The starting design is a 122-residue nanobody that sits across a helix and the neighboring strands of the type III secretion chaperone SycN from Lampropedia aestuarii. All structures and binding effects here are computed, and none has been tested experimentally.

Target sequence: MSLEQALTELGQNIQLEISPAQAAQGLQLRLDSQARLGIAAHETHVRVHISHPVQAYETSPLLLRALKQDTMASGDALIQHGWFEQDAQDWFVQAIQIPLEQINATRLLQAIDLLMSRFELLRAS

Starting binder: QVQLQESGGGLVQAGGSLRLSCAASGRTESIQLIGWFRQAPGKEREFVAAVVWPPGETYNADSVKGRFTISRDNAKNTVSLQMNSLKPEDTAVYYCAALGFDPPGLTPSFYWGQGTQVTVSS

Predicted complex (target, then binder):
Amino acid sequence: MSLEQALTELGQNIQLEISPAQAAQGLQLRLDSQARLGIAAHETHVRVHISHPVQAYETSPLLLRALKQDTMASGDALIQHGWFEQDAQDWFVQAIQIPLEQINATRLLQAIDLLMSRFELLRAS
Amino acid sequence: QVQLQESGGGLVQAGGSLRLSCAASGRTESIQLIGWFRQAPGKEREFVAAVVWPPGETYNADSVKGRFTISRDNAKNTVSLQMNSLKPEDTAVYYCAALGFDPPGLTPSFYWGQGTQVTVSS
Repeated sequence: MSLEQALTELGQNIQLEISPAQAAQGLQLRLDSQARLGIAAHETHVRVHISHPVQAYETSPLLLRALKQDTMASGDALIQHGWFEQDAQDWFVQAIQIPLEQINATRLLQAIDLLMSRFELLRAS
Repeated sequence: QVQLQESGGGLVQAGGSLRLSCAASGRTESIQLIGWFRQAPGKEREFVAAVVWPPGETYNADSVKGRFTISRDNAKNTVSLQMNSLKPEDTAVYYCAALGFDPPGLTPSFYWGQGTQVTVSS
């Protein structure tokens, strides 16, 4: 299934209107928590990422916890972590890459749910 | 995009000192945190120390506090681990690991070195 088709189906599942032109470009959304969701093709993979607004004092502890998780996890489906500042707002980013040949609406929804739940665990630690 | 290379491992007597270095090359401006981990044979990987920048905050595992010091040389894109008062239980392969972020494309990345052996003899 193409990314464009998968995004169209994802939009239907979450009752979001995604035009064919938007689906061709990828998806960019702002979530209820003010987090930003992005889904786009990159080479042979689709990258699903969520950027969470955070306070400046949270960034170092979150990065350290993320590093510990990344080095303890020797498995696949790794969640990648980073931060950036834009317009005086700190953002903590999580991303996962999915091979293009595995893409469908179900896999995209599973990735979104995984990133959201893993951020909650990372923040609560 | 980023390559990490450890150096400075070797054989040392208990009570001695070693200095490990982690040299970063490539798109090093993307690095936000570098840390050291270690793994002894038959044991799980364990956190040793890390430095985050900005602002240069450092963190040490309880097992090495007071003995190990992590430091960063911004001009050389290197992170060093000074290991003092070494004990036989510090024997392990020491790994450098880093988290990076590329603002264009919002691309977070994880990097892992090859490891350097530290052996502390009685």

Numbering is sequential along each chain. The binder's Leu33, Phe37, Phe47, Leu99 and Phe110 cover the target helix from Leu63 to Thr71, while its Glu57 and Tyr59 meet target Ser60. On the strands, binder Gln32 and Pro54 rest against target Trp83, and CDR3 lays Phe101 and Pro108 around target Val93. Each variant is made from the best design so far, called the template, and compared with it.

## Positions 105 and 108

The substitutions are glycine 105 to leucine and proline 108 to methionine. The original backbones hydrogen-bond to target Arg47 and Gln80 respectively, and the proline also contacts target His81, Val93 and Ala95. Predicted binding suffers greatly, and no reliable pose emerges. The loop may depend on glycine's freedom, proline's rigidity or both.

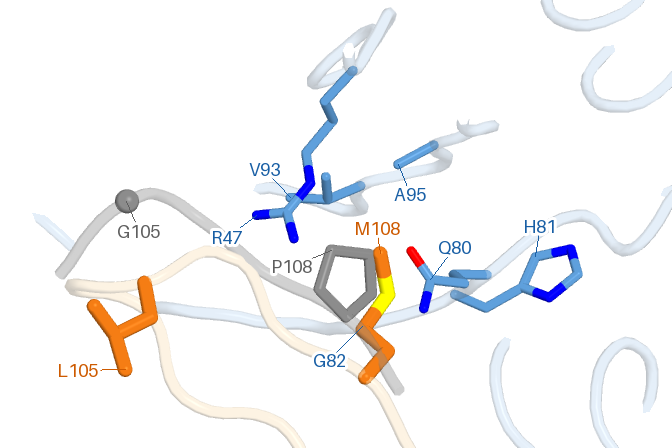
Proline 108 to methionine and glycine 105 to leucine near target Arg47, Gln80 and Val93, with old side chains gray, new ones orange and target residues blue. The close-ups each come from a single predicted structure, whose polar contacts are dashed; only those that persist from model to model count as bonds in the text.

## Positions 56 and 110

Glycine 56 to asparagine, at a site without stable contacts, accompanies phenylalanine 110 to alanine, where the ring covers target Leu67, Asp70 and Thr71. With these in place, the binder is expected to bind worse. Asparagine adds no lasting contact, alanine only grazes Asp70, and hydrogen bonds to target Ser60 and Thr71 disappear. Lost ring packing is the likelier cause.

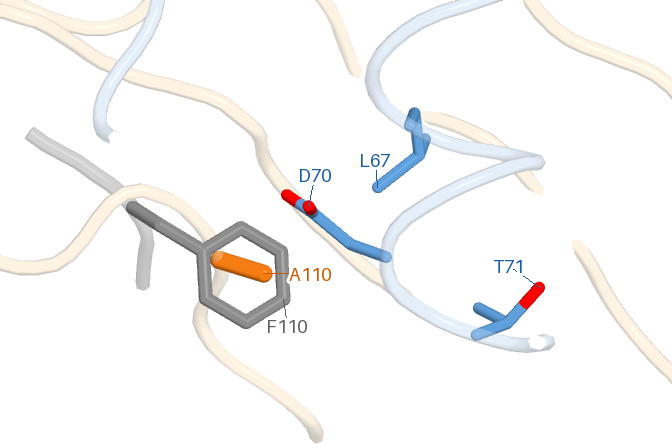
Phenylalanine 110 to alanine beside target Leu67, Asp70 and Thr71.

## Positions 99 and 105

This variant changes leucine 99 to phenylalanine and glycine 105 to glutamine. The leucine sits against target Leu63, Ala66 and Leu67, and the glycine bonds to target Arg47. The variant shows sharply reduced predicted binding and no dependable pose. The ring may crowd the helix, or glutamine may distort the loop.

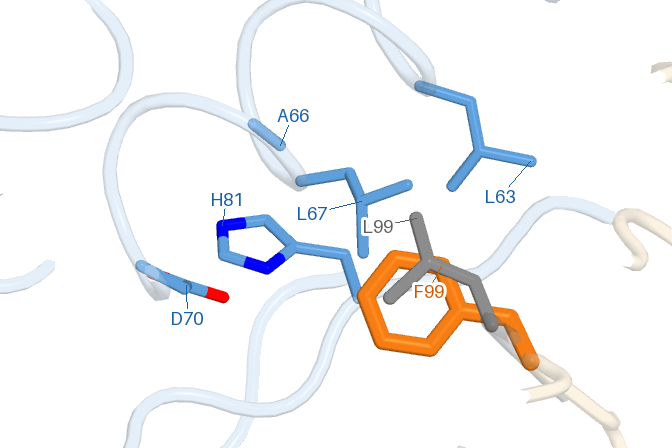
Leucine 99 to phenylalanine among target Leu63, Ala66 and Leu67.

## Positions 33 and 99

Leucine 33 to aspartate and leucine 99 to valine alter two residues touching target Leu63 and Leu67. Computed affinity declines steeply, and the binder cannot be placed with confidence. Burying a charge among leucines is probably costly, and valine may be too short.

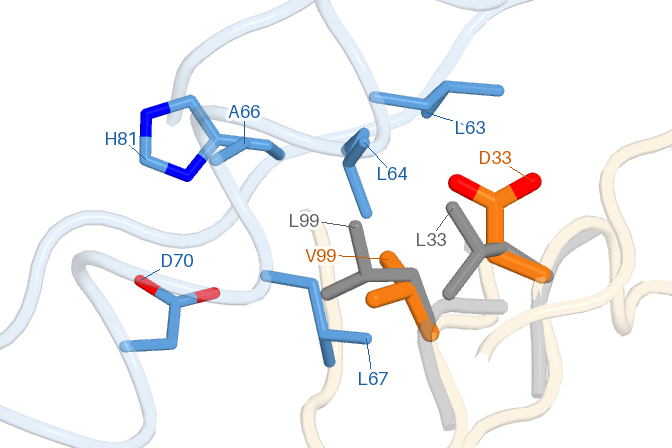
Leucine 99 to valine and leucine 33 to aspartate, laid onto the earlier pose near target Leu63, Leu64 and Leu67.

## Positions 99 and 108

Leucine 99 to proline and proline 108 to leucine replace contacts with the target's helix and strands respectively. The binder loses much of its predicted affinity and has no convincing pose. Adding one proline and removing another could reshape CDR3.

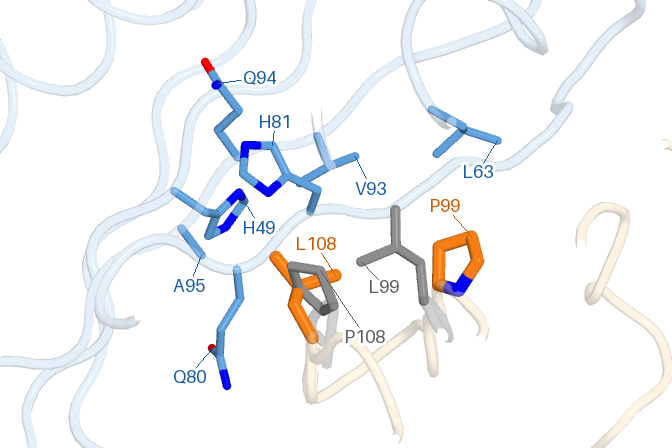
Proline 108 to leucine and leucine 99 to proline near target Leu63, Gln80 and Val93.

## Positions 54 and 101

Proline 54 to lysine comes with phenylalanine 101 to tyrosine. The proline touches target Trp83, and the phenylalanine meets target Gly82, Phe84 and Val93. Modeled binding improves, and both substitutions enter the template. Lysine keeps the Trp83 contact and adds a salt bridge to target Glu85, while tyrosine preserves the ring's contacts. The charge pair is a plausible reason, though neither substitution is tested alone.

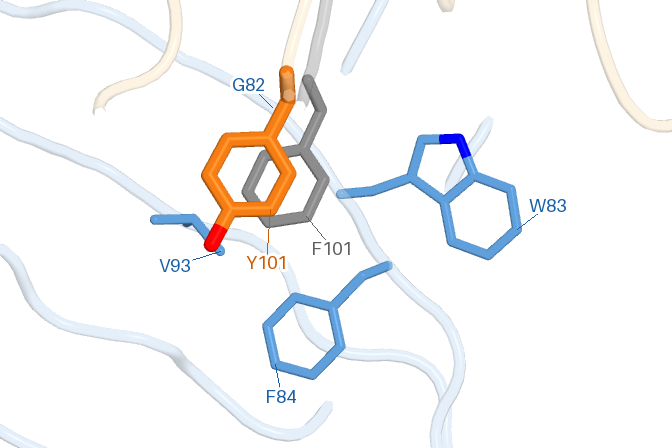
Phenylalanine 101 to tyrosine against target Gly82, Trp83, Phe84 and Val93.

## Positions 100 and 105

Glycine 100 to histidine and glycine 105 to aspartate add side chains where the template only brushes target His81 and Arg47. With them, the binder is predicted to bind far worse. Histidine gains no real contact, aspartate skims target Gln80 and Gln97, and binder Arg45 loses its bond to target Thr71. The loop may accommodate the additions poorly.

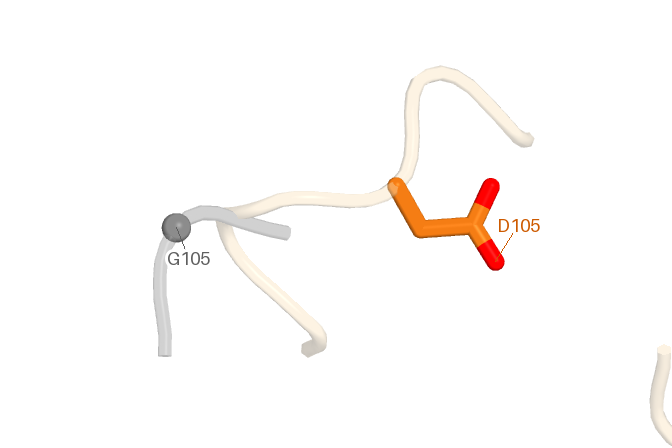
Glycine 105 to aspartate, with the old binder laid onto the new pose and no target residue close enough to draw.

## Positions 109 and 110

Serine 109 to leucine joins phenylalanine 110 to tyrosine. The serine grazes target Gln80, and the phenylalanine covers target Leu67, Asp70 and Thr71. The variant shows much weaker computed binding. Leucine stays peripheral, while tyrosine hydrogen-bonds to target Asp70 and the His81 backbone but leaves Leu67 and Thr71. The new bonds apparently fail to repay the lost packing and the bonds broken elsewhere.

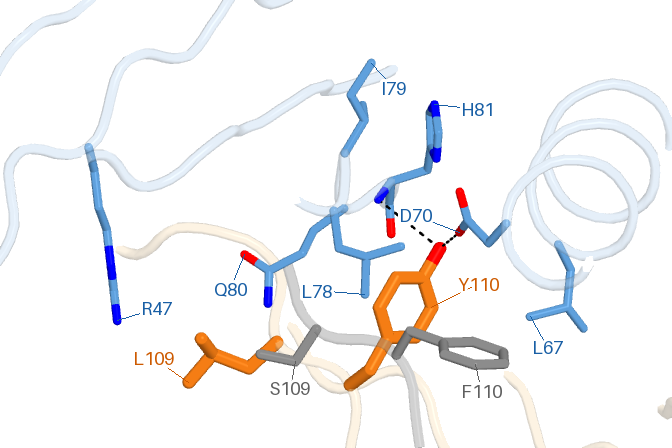
Phenylalanine 110 to tyrosine and serine 109 to leucine near target Asp70, Gln80 and His81.

## Positions 99 and 110

Leucine 99 to arginine and phenylalanine 110 to leucine change two neighbors of target Leu67. Predicted affinity falls sharply. Arginine forms a salt bridge with target Asp70 and bonds to the backbone of target His81, while the new leucine retains only Asp70. Neither covers Leu67, suggesting that a charge pair cannot replace nonpolar packing here.

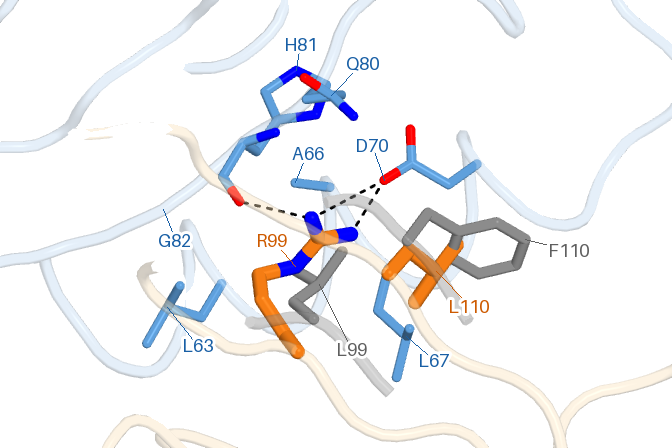
Leucine 99 to arginine and phenylalanine 110 to leucine around target Leu67, Asp70 and His81.

## Positions 59 and 100

Tyrosine 59 to threonine replaces a ring on target Ser60 and Leu64, and glycine 100 to serine alters a faint contact with target His81. The binder loses a great deal of modeled affinity. Threonine keeps only Leu64, serine finds no stable partner, and binder Phe37, Arg45 and Phe47 each give up contact with the helix. A loosened framework may explain the drop.

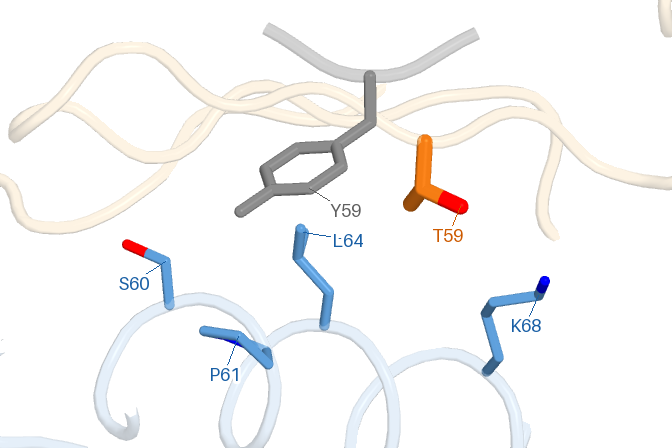
Tyrosine 59 to threonine near target Ser60, Pro61, Leu64 and Lys68.

## Positions 32 and 33

CDR1 receives glutamine 32 to asparagine and leucine 33 to isoleucine. The glutamine touches target Gly82 and bonds to the backbone of target Trp83, and the leucine meets target Leu63 and Leu67. Predicted binding improves, and both are carried forward. Asparagine keeps the bond and reaches Leu63, while isoleucine picks up target Leu64, although binder Phe110 slips off Leu67. Similar chemistry in different shapes seems to fit the helix better.

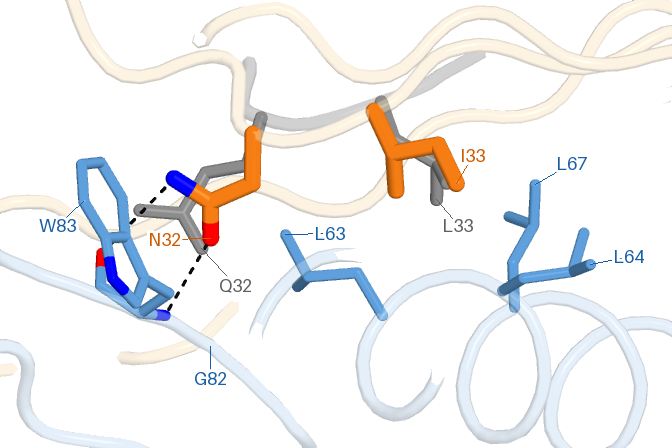
Glutamine 32 to asparagine and leucine 33 to isoleucine against target Leu63, Leu64, Leu67 and Trp83.

## Positions 57 and 97

Glutamate 57 to tyrosine is paired with alanine 97 to tryptophan. The glutamate hydrogen-bonds to target Ser60, and the alanine lies just within reach of target Leu67 and Thr71. With this pair, binding is expected to be far worse. Tryptophan presses on Leu67, the glutamate's bond is gone, and the pose shifts, breaking binder Asn32's bond to target Trp83. The large indole may lever the binder out of place.

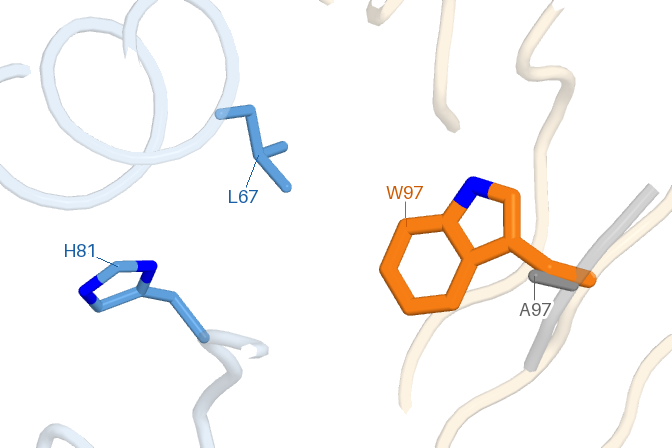
Alanine 97 to tryptophan near target Leu67 and His81, with the old binder laid onto the new pose.

## Positions 33 and 59

Isoleucine 33 to tyrosine replaces a contact with target Leu63, Leu64 and Leu67, and tyrosine 59 to phenylalanine alters the ring on target Ser60 and Leu64. The variant shows greatly reduced predicted binding. Phenylalanine keeps its partners, but the new tyrosine turns to target His81 and Gly82 in a different pose. It is probably too large for the leucine patch.

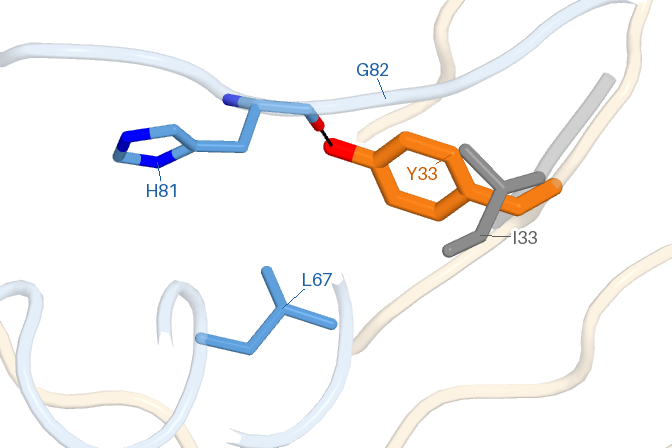
Isoleucine 33 to tyrosine near target Leu67, His81 and Gly82, with the old binder laid onto the new pose.

## Positions 33 and 55

Isoleucine 33 to tryptophan, on the same leucine patch, accompanies proline 55 to valine, at the fringe of target Ser60. Computed affinity declines heavily. Tryptophan loses target Leu64 and bonds to the backbone of target His81, while valine makes no lasting contact. The pose shifts and binder Phe37 leaves target Leu67 and Lys68, again suggesting excess bulk.

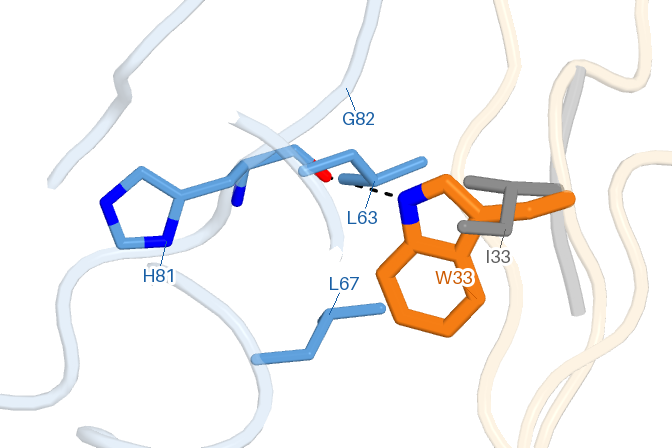
Isoleucine 33 to tryptophan near target Leu63, Leu67 and His81, with the old binder laid onto the new pose.

## Positions 100 and 110

Next come glycine 100 to glutamine and phenylalanine 110 to tryptophan. The glycine brushes target His81, and the phenylalanine now rests on target Asp70 and Thr71. The binder loses predicted affinity. Glutamine has no steady partner, and tryptophan reaches target Leu67 while binder Leu99 loses both that residue and target Ala66. The bigger ring may displace its neighbor.

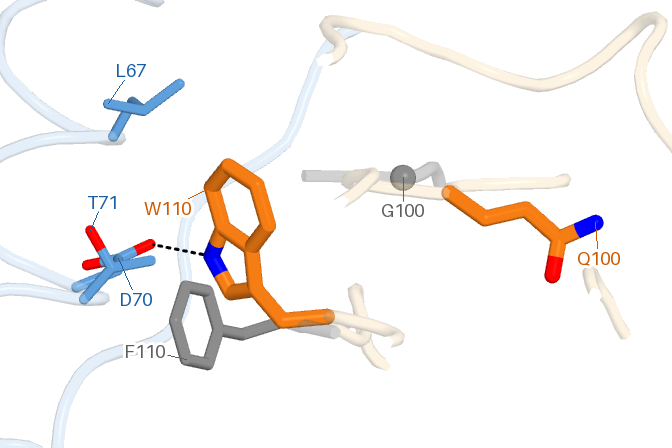
Phenylalanine 110 to tryptophan and glycine 100 to glutamine, with target Leu67, Asp70 and Thr71.

## Positions 101 and 105

Tyrosine 101 to lysine replaces a ring spanning target Gly82, Trp83, Phe84 and Val93, and glycine 105 to isoleucine changes a site now without stable contacts. Modeled binding suffers. Lysine retains only Trp83 and isoleucine gains nothing, so lost aromatic packing is a likely cause, perhaps alongside loop strain.

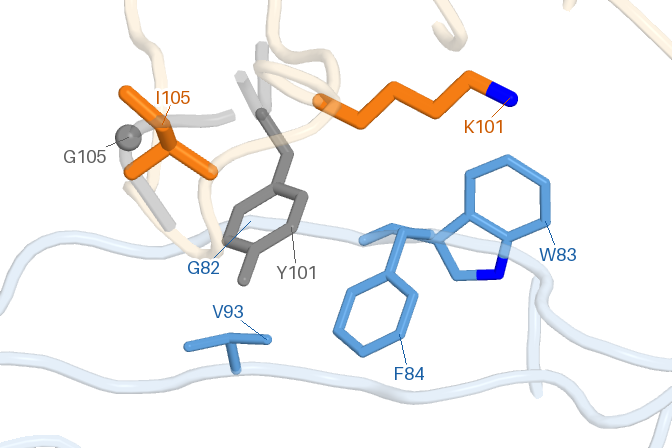
Tyrosine 101 to lysine and glycine 105 to isoleucine, with target Trp83, Phe84 and Val93.

## Positions 59 and 98

Tyrosine 59 to threonine returns with alanine 98 to arginine. The tyrosine touches target Ser60 and Leu64, and the alanine grazes target Leu67. With these in place, the binder is expected to bind about the same, and the template stays. Threonine keeps Leu64, and arginine remains marginal. The ring at 59 appears dispensable in this setting.

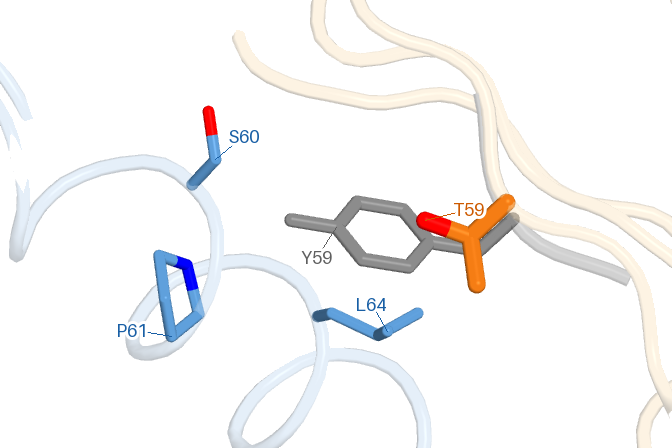
Tyrosine 59 to threonine beside target Ser60, Pro61 and Leu64.

## Positions 100 and 107

Glycine 100 to serine returns with threonine 107 to leucine. The glycine skims target His81, and the threonine hydrogen-bonds to target Arg47. The variant shows improved predicted binding, and both are kept. Serine still barely meets His81, leucine trades the bond for packing along target Arg47 and Gln97, and binder Phe110 regains target Leu67. The added packing plausibly helps, though the substitutions are not separated. Threonine 59 and serine 100 are thus each tolerated with other partners, leaving their earlier joint loss only partly explained.

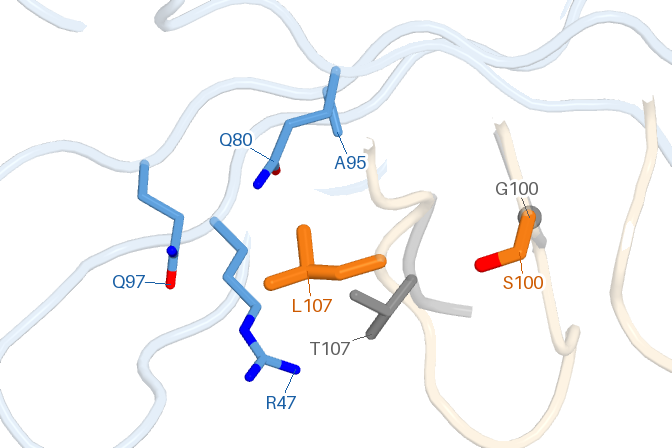
Threonine 107 to leucine and glycine 100 to serine, with target Arg47, Gln80, Ala95 and Gln97.

## The resulting design

The best design carries Asn32, Ile33, Lys54, Ser100, Tyr101 and Leu107, and is predicted to bind far better than the start.

Final binder: QVQLQESGGGLVQAGGSLRLSCAASGRTESINIIGWFRQAPGKEREFVAAVVWKPGETYNADSVKGRFTISRDNAKNTVSLQMNSLKPEDTAVYYCAALSYDPPGLLPSFYWGQGTQVTVSS

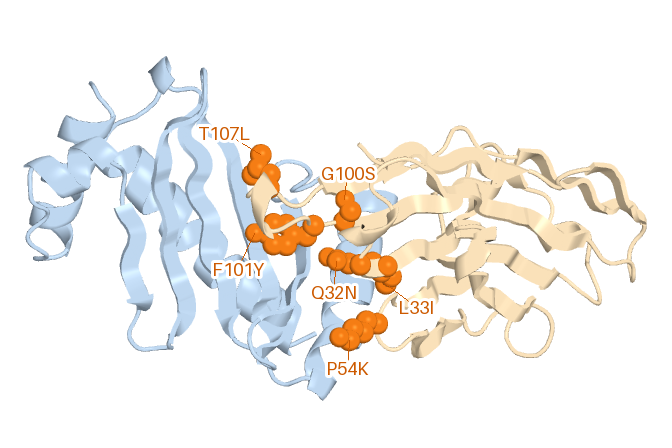
The final complex, with the target pale blue, the binder pale orange and side chains that differ from the start as orange spheres.

The predictions favor closely fitted nonpolar cover on the target helix around Leu63, Leu64 and Leu67. On the binder, that means isoleucine at 33, leucine at 99 and phenylalanine at 110, supported by framework Phe37 and Phe47, which are never varied. Over the strands, they favor an aromatic ring at 101, proline at 108 and leucine at 107, with a small amide at 32 bonding to target Trp83 and lysine at 54 facing target Glu85.

They disfavor large aromatics at binder positions 33, 97 and 99, charges at 33 and 99, and replacing Gly105, Pro108 or Phe110. Because substitutions come in pairs, each preference is an inference. Overall, new polar contacts accompany better predicted binding only where the existing packing survives.